# Tuning an antibody Fv against an Xcc1710-like protein

The target is an Xcc1710-like domain-containing protein from Coxiellaceae, possibly just one domain of it: MLLTENIGVGNYRIQSYDSKSVLINETLYTSSVVVFPSVLIENWGPKSLEDIKIRHFRSIFSLNPETIILGTGRKFSFLDPEKLELLLQQKIGIECMDTGAACRTYSALNSQGRRVAAALII

The starting binder is an antibody Fv: VH: EVQLVESGGGLVQPGGSLRLSCAASGFTIDFSWMHWVRQAPGKGLEWVAAIFPIAGATYYADSVKGRFTISADTSKNTAYLQMNSLRAEDTAVYYCSRFSQYYAFDVWGQGTLVTVSS VL: DIQMTQSPSSLSASVGDRVTITCRASQDIRGFLAWYQQKPGKAPKLLIYSASSLFSGVPSRFSGSRSGTDFTLTISSLQPEDFATYYCQQSKSSEFTFGQGTKVEIK

A model of the two together, with the target as the first chain:
């Protein structure tokens, strides 16, 4: 019997996170990444929430996710309201949380077949 | 219709414990920032605690750290606030609220009164 | 902690008056500010988010503005249902703080 875990959902799974790195499909990443079921964006660019520009979200817009889960690093922080308003104009939701919480949220929603993008600052 | 309903308030002696509940309807709390905000009689609003249930992420005001624990049961669509080592200054109406993508509290319950008195 | 100082603590006004309430943050909070209305015995209601954005269903007589660390809530023409206490709240820090409130009373 073929398991349904990879039918209609992506093949990128977050396996662990330790504040310095994230393990995705057996590969360890030490730079900020975007994880989507069907796509992985390595070396996303931002090293901190302050580094995020609107251009960093453009590649994520093309994935058309239901929601962006923004992992803000070790500490929880909020995206600037100005940047938030621009994202909301694209009709794509965003939720901010520390990166560990973002990893857990992506894993739970991905296992349900939800199309969410985890944008992880590491 | 989106609603939050608090329960579990009452009279308790200093040093005692009390557990508050916040039942949500019209949305699921799994993927929502759920908060407790309190208001002492005749006073302003004070933030207490937050949870993002699906991730189990929790945050607390310094005034309650170590004494209060926020939790959620997503199968019951309910958030909780366990309050231990209660003090007279914890006397307040406790509101449950949802913190939205607008970076603001957009849904509030009616509140439940906690009185800590000898 | 970021302190939010509201002024005045109370004011009296008549229906039709223009009412202005201010809130000052103890440090730069960018646009991370919301305004709430609370009537006696009721929970607060969101009016303004992101300093100046009107929440859905809120009458257009309410507006918010920012100048540096000073924030203003304006009611352009006070209505009978607007007599309430108003609170500002910052969300720049994860330890959210509220102003002490401004009570708007009928003259």
């Amino acid at each position: 019997m073929l398991l349904t875990e990879n039918i209609g959902v992506g093949n990128y799974r977050i396996q662990s996170y330790d504040s310095k790195s994230v393990l995705i499909n057996e590969t360890l990443y030490t730079s900020s990444v975007v994880v989507f079921p069907s796509v992985l964006i390595e070396n996303w660019g931002p090293k901190s929430l302050e580094d995020i520009k609107i251009r960093h979200f453009r590649s994520i817009f093309s994935l058309n996710p239901e929601t962006i889960i923004l992992g803000t690093g070790r500490k929880f922080s909020f995206l600037d309201p100005e940047k938030l308003e621009l994202l909301l104009q694209q009709k794509i939701g965003i939720e901010c949380m520390d990166t560990g919480a973002a990893c857990r949220t992506y894993s739970a929603l991905n296992s349900q077949g939800r199309r969410v993008a985890a944008a992880l600052i590491i | 219709e989106v609603q939050l309903v608090e329960s579990g308030g009452g009279l308790v002696q200093p040093g005692g414990s009390l557990r508050l509940s916040c039942a949500a309807s019209g949305f699921t709390i799994d993927f929502s920032w759920m908060h407790w905000v309190r208001q002492a009689p005749g006073k302003g609003l004070e933030w207490v605690a937050a949870i993002f249930p699906i991730a189990g992420a929790t945050y607390y005001a310094d005034s309650v750290k170590g004494r209060f624990t926020i939790s959620a049961d997503t199968s019951k669509n309910t958030a909780y606030l366990q309050m231990n080592s209660l003090r007279a200054e914890d006397t307040a109406v406790y509101y449950c609220s949802r913190f939205s993508q607008y970076y603001a509290f957009d849904v509030w319950g009616q509140g439940t009164l906690v009185t800590v008195s000898s | 902690d970021i302190q939010m100082t509201q002024s005045p603590s109370s004011l009296s006004a008549s229906v039709g008056d223009r009412v202005t309430i201010t809130c000052r943050a103890s440090q730069d909070i960018r646009g991370f500010l919301a305004w709430y209305q609370q009537k006696p015995g009721k929970a607060p209601k969101l009016l303004i988010y992101s300093a100046s954005s009107l929440f859905s269903g809120v009458p257009s007589r309410f507006s918010g503005s920012r100048s540096g660390t000073d924030f203003t809530l304006t009611i352009s023409s006070l209505q009978p249902e607007d007599f309430a206490t108003y609170y500002c709240q910052q969300s720049k820090s994860s330890e959210f703080t509220f102003g002490q409130g401004t009570k708007v009373e009928i003259k």

The target site combines a loop from Phe76 to Asp80, a strand from Ile94 to Met97, and helical surfaces bearing Pro81, Leu84, Leu88 and residues from Ala101 to Gln112. Binder residues are marked heavy or light and numbered sequentially along each chain. Each step is compared with the parent sequence, the best design up to that point. All structures and binding outcomes here are predicted, not measured.

## Step 1

What does heavy I54V do? Predicted affinity falls. In CDR-H2, heavy Ile54 rests against the target's helical Thr105, Ala108 and Leu109. Valine is one carbon shorter and may fill that patch less well, but the variant cannot be placed reliably, so its contacts are unknown.

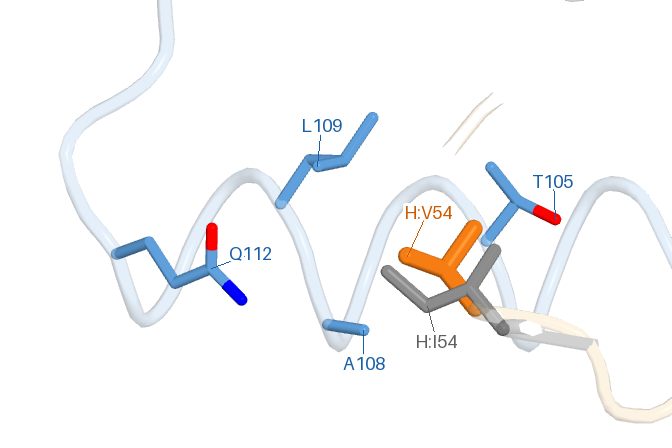
Heavy I54V near target Thr105, Ala108, Leu109 and Gln112, with the old side chain gray, the new one orange and target residues blue. Throughout, dashed lines are the polar contacts of just the one model drawn; only those that persist from model to model count as bonds in the text.

## Step 2

How does heavy W33Y fare? The modelled interface deteriorates. Heavy Trp33, in CDR-H1, lies against target Phe76 and Met97 and hydrogen-bonds to the backbone of Cys96. The variant has no dependable docked structure, but tyrosine plausibly cannot reproduce the indole's breadth and donor geometry.

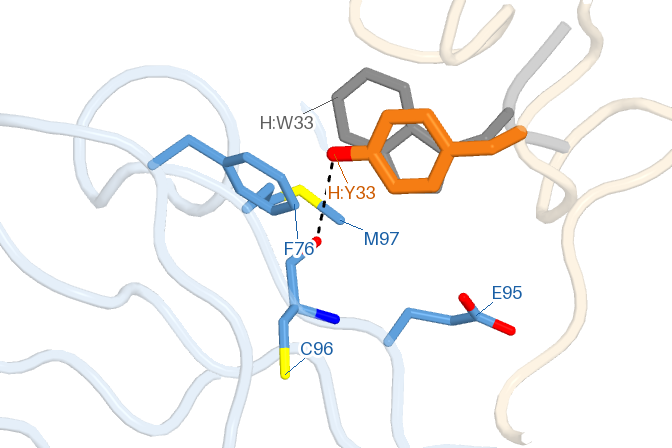
Heavy W33Y beside target Phe76, Glu95, Cys96 and Met97.

## Step 3

What follows from heavy Y59H? Predicted affinity drops. Heavy Tyr59, in CDR-H2, touches target Phe76 and hydrogen-bonds to Asp98. Histidine has a shorter reach, but its binding arrangement is too uncertain here to identify a cause.

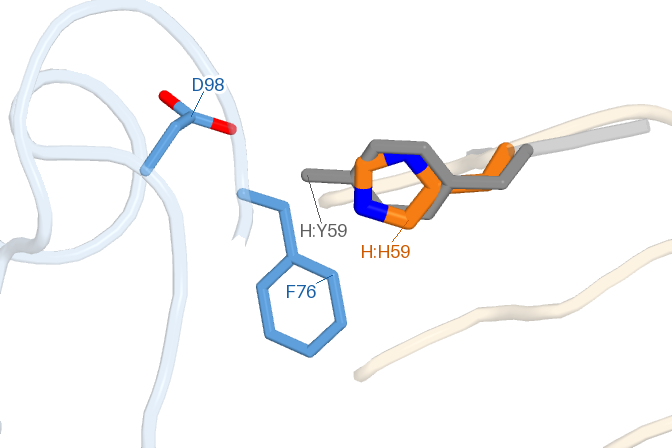
Heavy Y59H with target Phe76 and Asp98.

## Step 4

What is the effect of heavy F52L? Predicted affinity falls sharply. The ring of heavy Phe52, in CDR-H2, covers target Glu95 and Met97. No trustworthy complex emerges with leucine, whose branched side chain may be a poor replacement for a flat face against this strand.

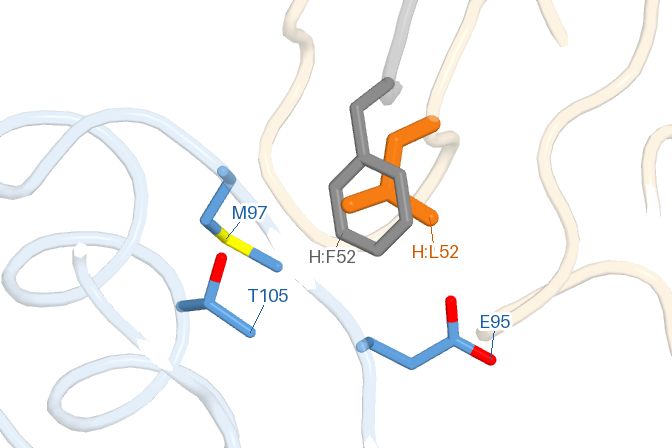
Heavy F52L near target Glu95, Met97 and Thr105.

## Step 5

What happens with heavy F99H + light F32A? The modelled interface improves, and this becomes the parent sequence. In CDR-H3, heavy Phe99 touches target Phe78, whereas histidine finds no consistent partner. In CDR-L1, light Phe32 spans target Phe78 to Pro81, whereas alanine only grazes Pro81.

Elsewhere, heavy Tyr102 gains a hydrogen bond to target Glu85. Heavy Phe52 and Ala55 gain contact with target Thr105, while CDR-H2 loses contact with Ala101, Arg104 and Ala108. Removing bulk may let the Fv settle differently, but neither substitution can be credited alone.

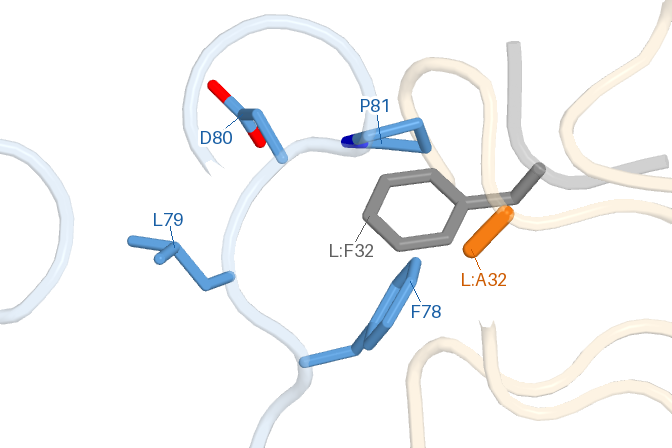
Light F32A beside target Phe78, Leu79, Asp80 and Pro81.

## Step 6

What comes of heavy I54V + light F96W? Predicted affinity is about the same, so the parent sequence stays. Heavy Val54 keeps isoleucine's contact with target Leu109. In CDR-L3, light Trp96 adds target Phe78 to the existing Phe76 contact, while heavy Trp33 loses target Met97 and heavy Phe52 loses Thr105. Gains and losses may cancel, or valine may simply cost less in this background than in step 1.

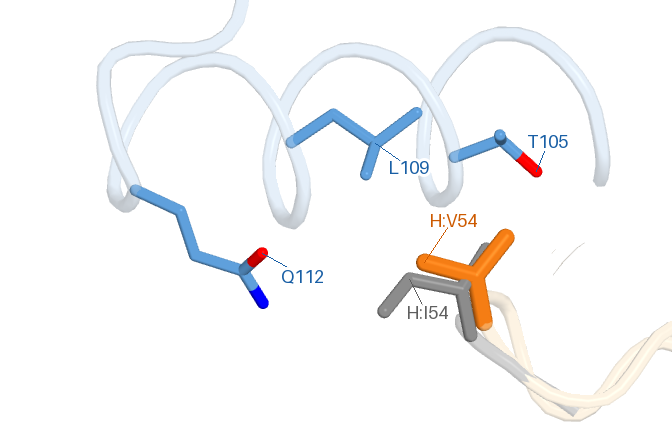
Heavy I54V near target Thr105, Leu109 and Gln112.

## Step 7

How does the design respond to heavy Y103H? The modelled interface is essentially level, and the substitution is not kept. Heavy Tyr103, in CDR-H3, meets target Phe78 and Leu84, while histidine reaches only Phe78. A smaller polar ring appears to be tolerated.

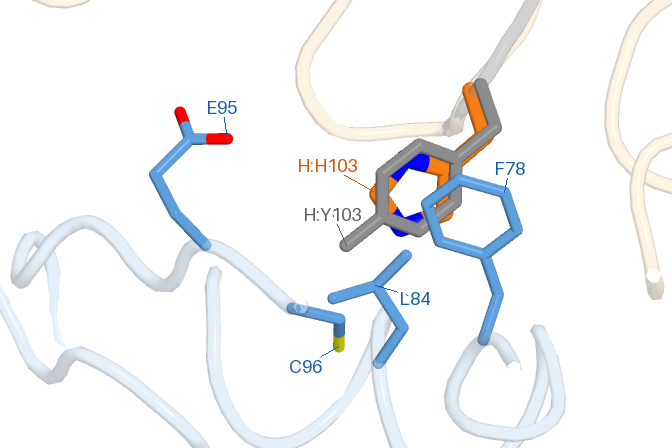
Heavy Y103H among target Phe78, Leu84, Glu95 and Cys96.

## Step 8

What does heavy F52Y change? Predicted affinity holds steady, and phenylalanine stays. Both rings contact target Glu95, Met97 and Thr105, and the hydroxyl adds no hydrogen bond to the target. Together with step 4, this suggests that the aromatic face is what matters.

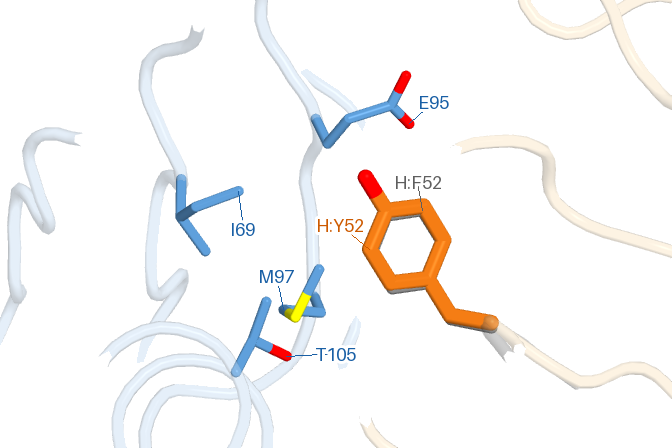
Heavy F52Y with target Ile69, Glu95, Met97 and Thr105.

## Step 9

Where does heavy Y102D lead? The modelled interface deteriorates. Heavy Tyr102, in CDR-H3, lies along target Leu84, Glu85 and Leu88 and hydrogen-bonds to Glu85. Aspartate merely brushes the leucines, probably giving up hydrophobic cover while bringing a negative charge near the glutamate. Light Lys92 also loses a hydrogen bond to the target Phe78 backbone, and renewed CDR-H2 contacts with target Ala101, Arg104 and Ala108 do not compensate.

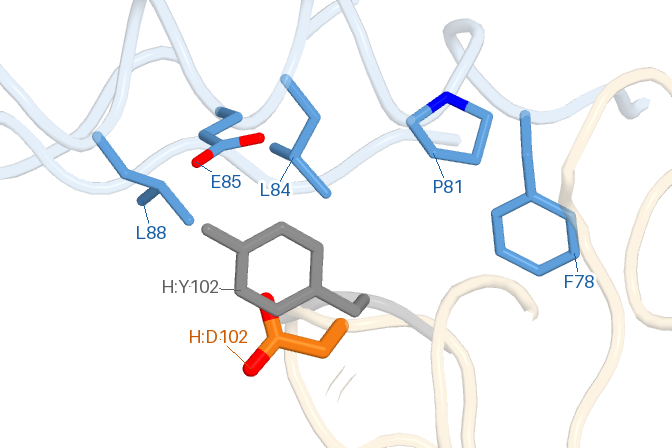
Heavy Y102D near target Phe78, Pro81, Leu84, Glu85 and Leu88.

## Step 10

What results from heavy F31W? Predicted affinity is largely unchanged, so the parent sequence stands. Heavy Phe31, in CDR-H1, touches target Leu109 and Arg114. Tryptophan keeps Leu109 and trades Arg114 for Thr67, Ile69 and Glu95. Covering more surface here brings no evident benefit.

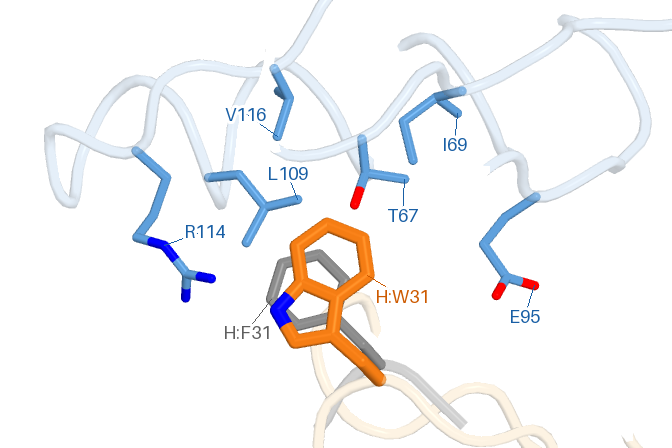
Heavy F31W among target Thr67, Ile69, Glu95, Leu109, Arg114 and Val116.

## Step 11

How does heavy W33L turn out? Predicted affinity declines. In this parent sequence, heavy Trp33 contacts target Met97, while leucine meets Phe76 instead. CDR-H2 shifts too, gaining target Ala101 and Arg104 but losing contacts with Thr105 and Leu109. With tyrosine also falling short, the position seems to need the full indole.

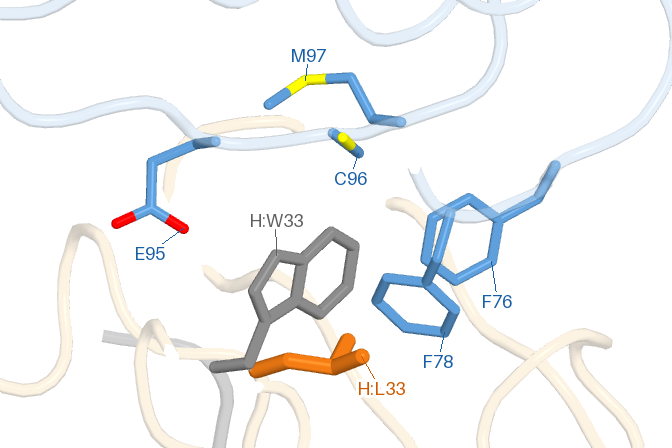
Heavy W33L beside target Phe76, Phe78, Glu95, Cys96 and Met97.

## Step 12

What does light S94P do? Predicted affinity rises, and proline is carried forward. Both residues touch target Phe76 from CDR-L3. Heavy Trp33 now also reaches target Phe78, although heavy Phe52 loses Thr105. Proline may stiffen the loop while offering the target's aromatic ring a less polar neighbor.

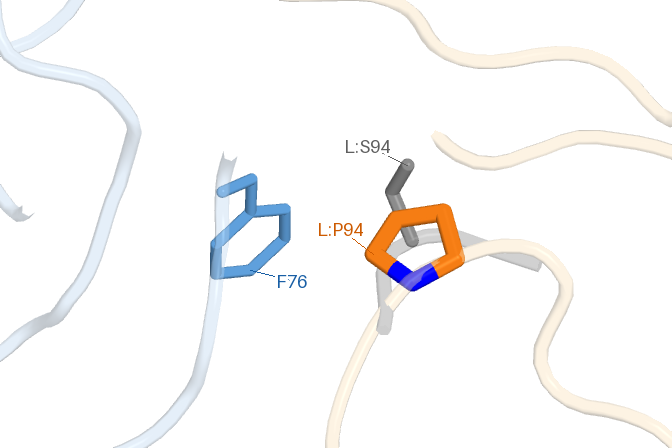
Light S94P next to target Phe76.

## Step 13

What about heavy F31L? The modelled interface improves, giving a new parent sequence. Phenylalanine and leucine both touch target Leu109, so the contacts do not explain the gain. Since tryptophan brings no advantage, a compact aliphatic side chain may simply fit this edge more comfortably.

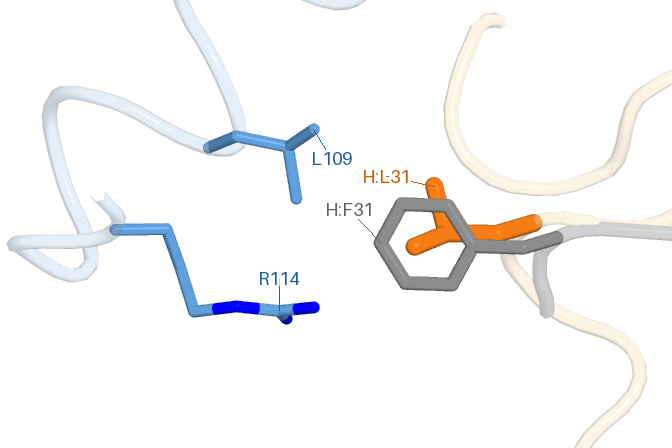
Heavy F31L near target Leu109 and Arg114.

## Step 14

How does heavy Y103F fare? Predicted affinity falls. Phenylalanine keeps tyrosine's contacts with target Phe78 and Leu84 and adds Cys96, while heavy Gln101 gains a hydrogen bond to the target Ile94 backbone. These additions do not account for the decline. Given the tolerance for histidine, a polar group on the ring may matter.

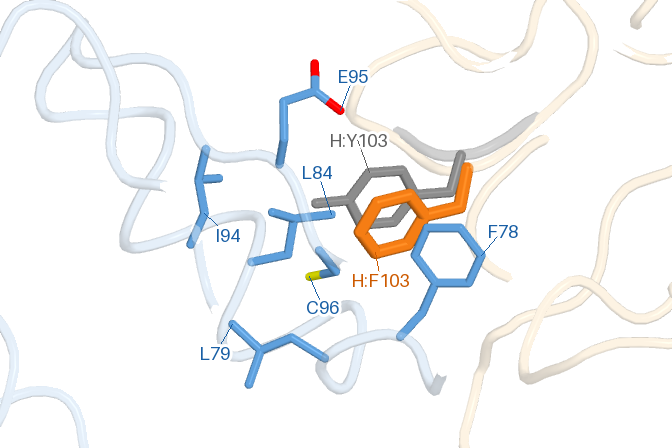
Heavy Y103F among target Phe78, Leu79, Leu84, Ile94, Glu95 and Cys96.

## Step 15

What follows from heavy Y103W + light P94L? The modelled interface deteriorates. Both larger residues keep their partners and extend their reach, heavy Trp103 to target Cys96 and light Leu94 to target Phe78. However, heavy Trp33 loses contact with Phe78, and light Lys92 loses its hydrogen bonds to that residue's backbone. Crowding around the target loop is plausible, though either substitution could be responsible.

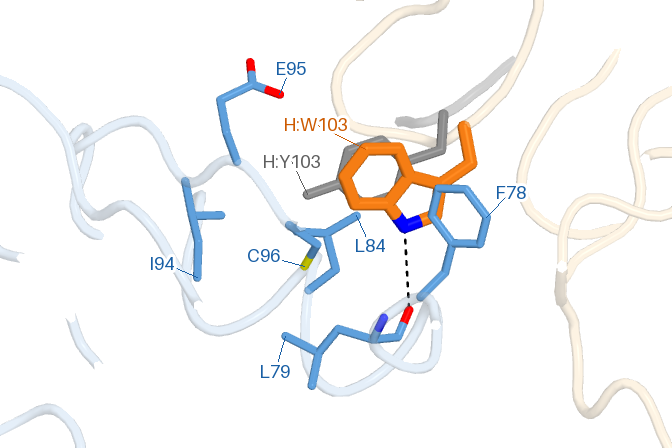
Heavy Y103W among target Phe78, Leu79, Leu84, Ile94, Glu95 and Cys96.

## Step 16

What does heavy Y59H do in the current parent sequence? Predicted affinity rises, and histidine is kept. It preserves the contact with target Phe76 but gives up the hydrogen bond to Asp98, so the contacts offer no clear reason for the gain. The same substitution is unfavorable in step 3, which suggests that its value depends on the changes adopted since.

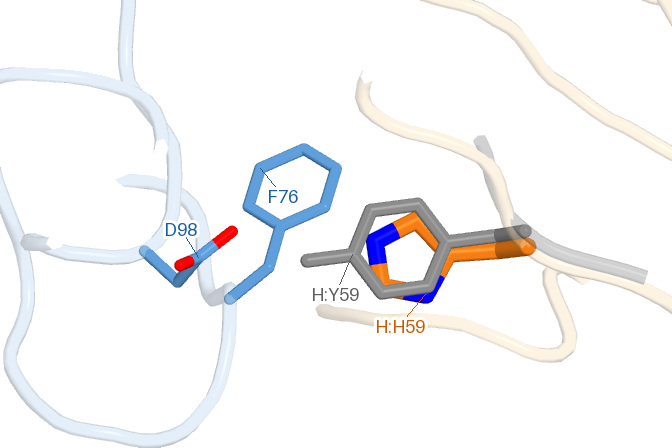
Heavy Y59H with target Phe76 and Asp98.

## Step 17

What is the effect of heavy F52Y + light K92S? The modelled interface deteriorates, and the parent sequence is retained. Heavy Tyr52 keeps the contacts with target Glu95 and Met97. In CDR-L3, light Ser92 preserves the main-chain hydrogen bonds to target Ser77 and Phe78, but loses lysine's salt bridge with Asp80 and its additional bond to the Phe78 backbone. Because heavy F52Y alone is neutral in step 8, losing lysine is the likelier cause, though that comparison uses a different background.

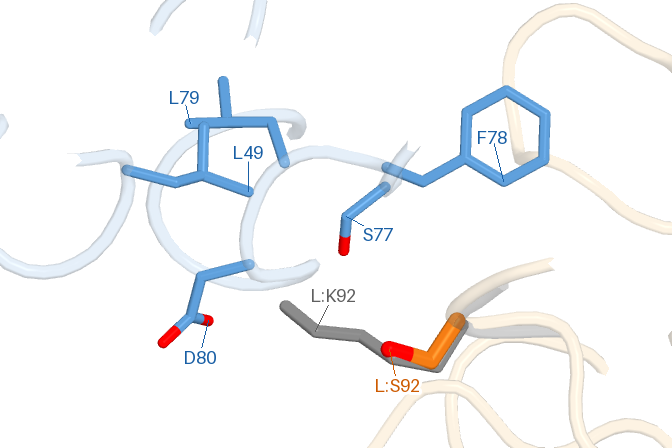
Light K92S near target Leu49, Ser77, Phe78, Leu79 and Asp80.

## The resulting design

The best design comes from step 16: VH: EVQLVESGGGLVQPGGSLRLSCAASGFTIDLSWMHWVRQAPGKGLEWVAAIFPIAGATHYADSVKGRFTISADTSKNTAYLQMNSLRAEDTAVYYCSRHSQYYAFDVWGQGTLVTVSS VL: DIQMTQSPSSLSASVGDRVTITCRASQDIRGALAWYQQKPGKAPKLLIYSASSLFSGVPSRFSGSRSGTDFTLTISSLQPEDFATYYCQQSKSPEFTFGQGTKVEIK

It carries heavy F31L + Y59H + F99H and light F32A + S94P. Its predicted affinity is far above that of the starting binder, and its interface is modelled with confidence.

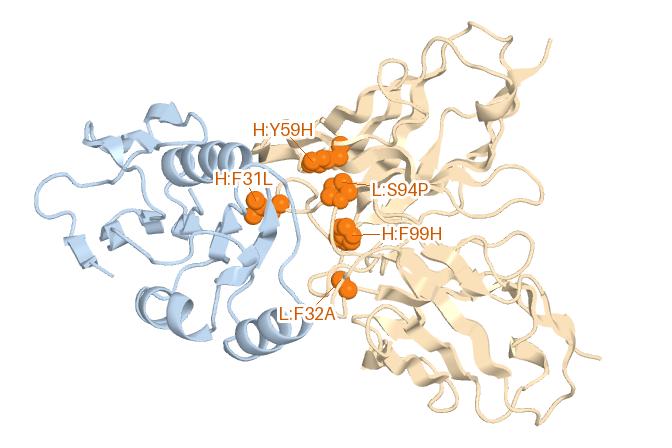
The whole final complex, with the target pale blue, the binder pale orange and side chains that differ from the start as orange spheres.

## What this target wants

The predictions favor rings around target Phe76 and Phe78, supplied by heavy Trp33, His59, His99 and Tyr103 and light Pro94 and Phe96. At the target strand, they favor tryptophan at heavy 33, which also hydrogen-bonds to the Cys96 backbone, and an aromatic at heavy 52 over Glu95 and Met97. Heavy 103 does best with a polar ring, tyrosine or histidine, and in the final model its tyrosine hydrogen-bonds to the target Ile94 backbone.

On the helices, the models favor heavy Leu31 and Ile54 against target Leu109, and heavy Tyr102 against Leu88. Target Asp80 pairs with positive charges from light Arg30 and Lys92, and the lysine also bonds to the target loop's backbone. A small residue at light 32, beside target Pro81, is favored in combination with heavy His99.

The predictions argue against shrinking heavy Trp33, placing leucine at heavy 52, aspartate at heavy 102 or phenylalanine at heavy 103, and probably against removing light Lys92 or enlarging heavy 103 and light 94 together. Extra contacts alone do not ensure higher predicted affinity, and a substitution rejected in one background can be favored in another.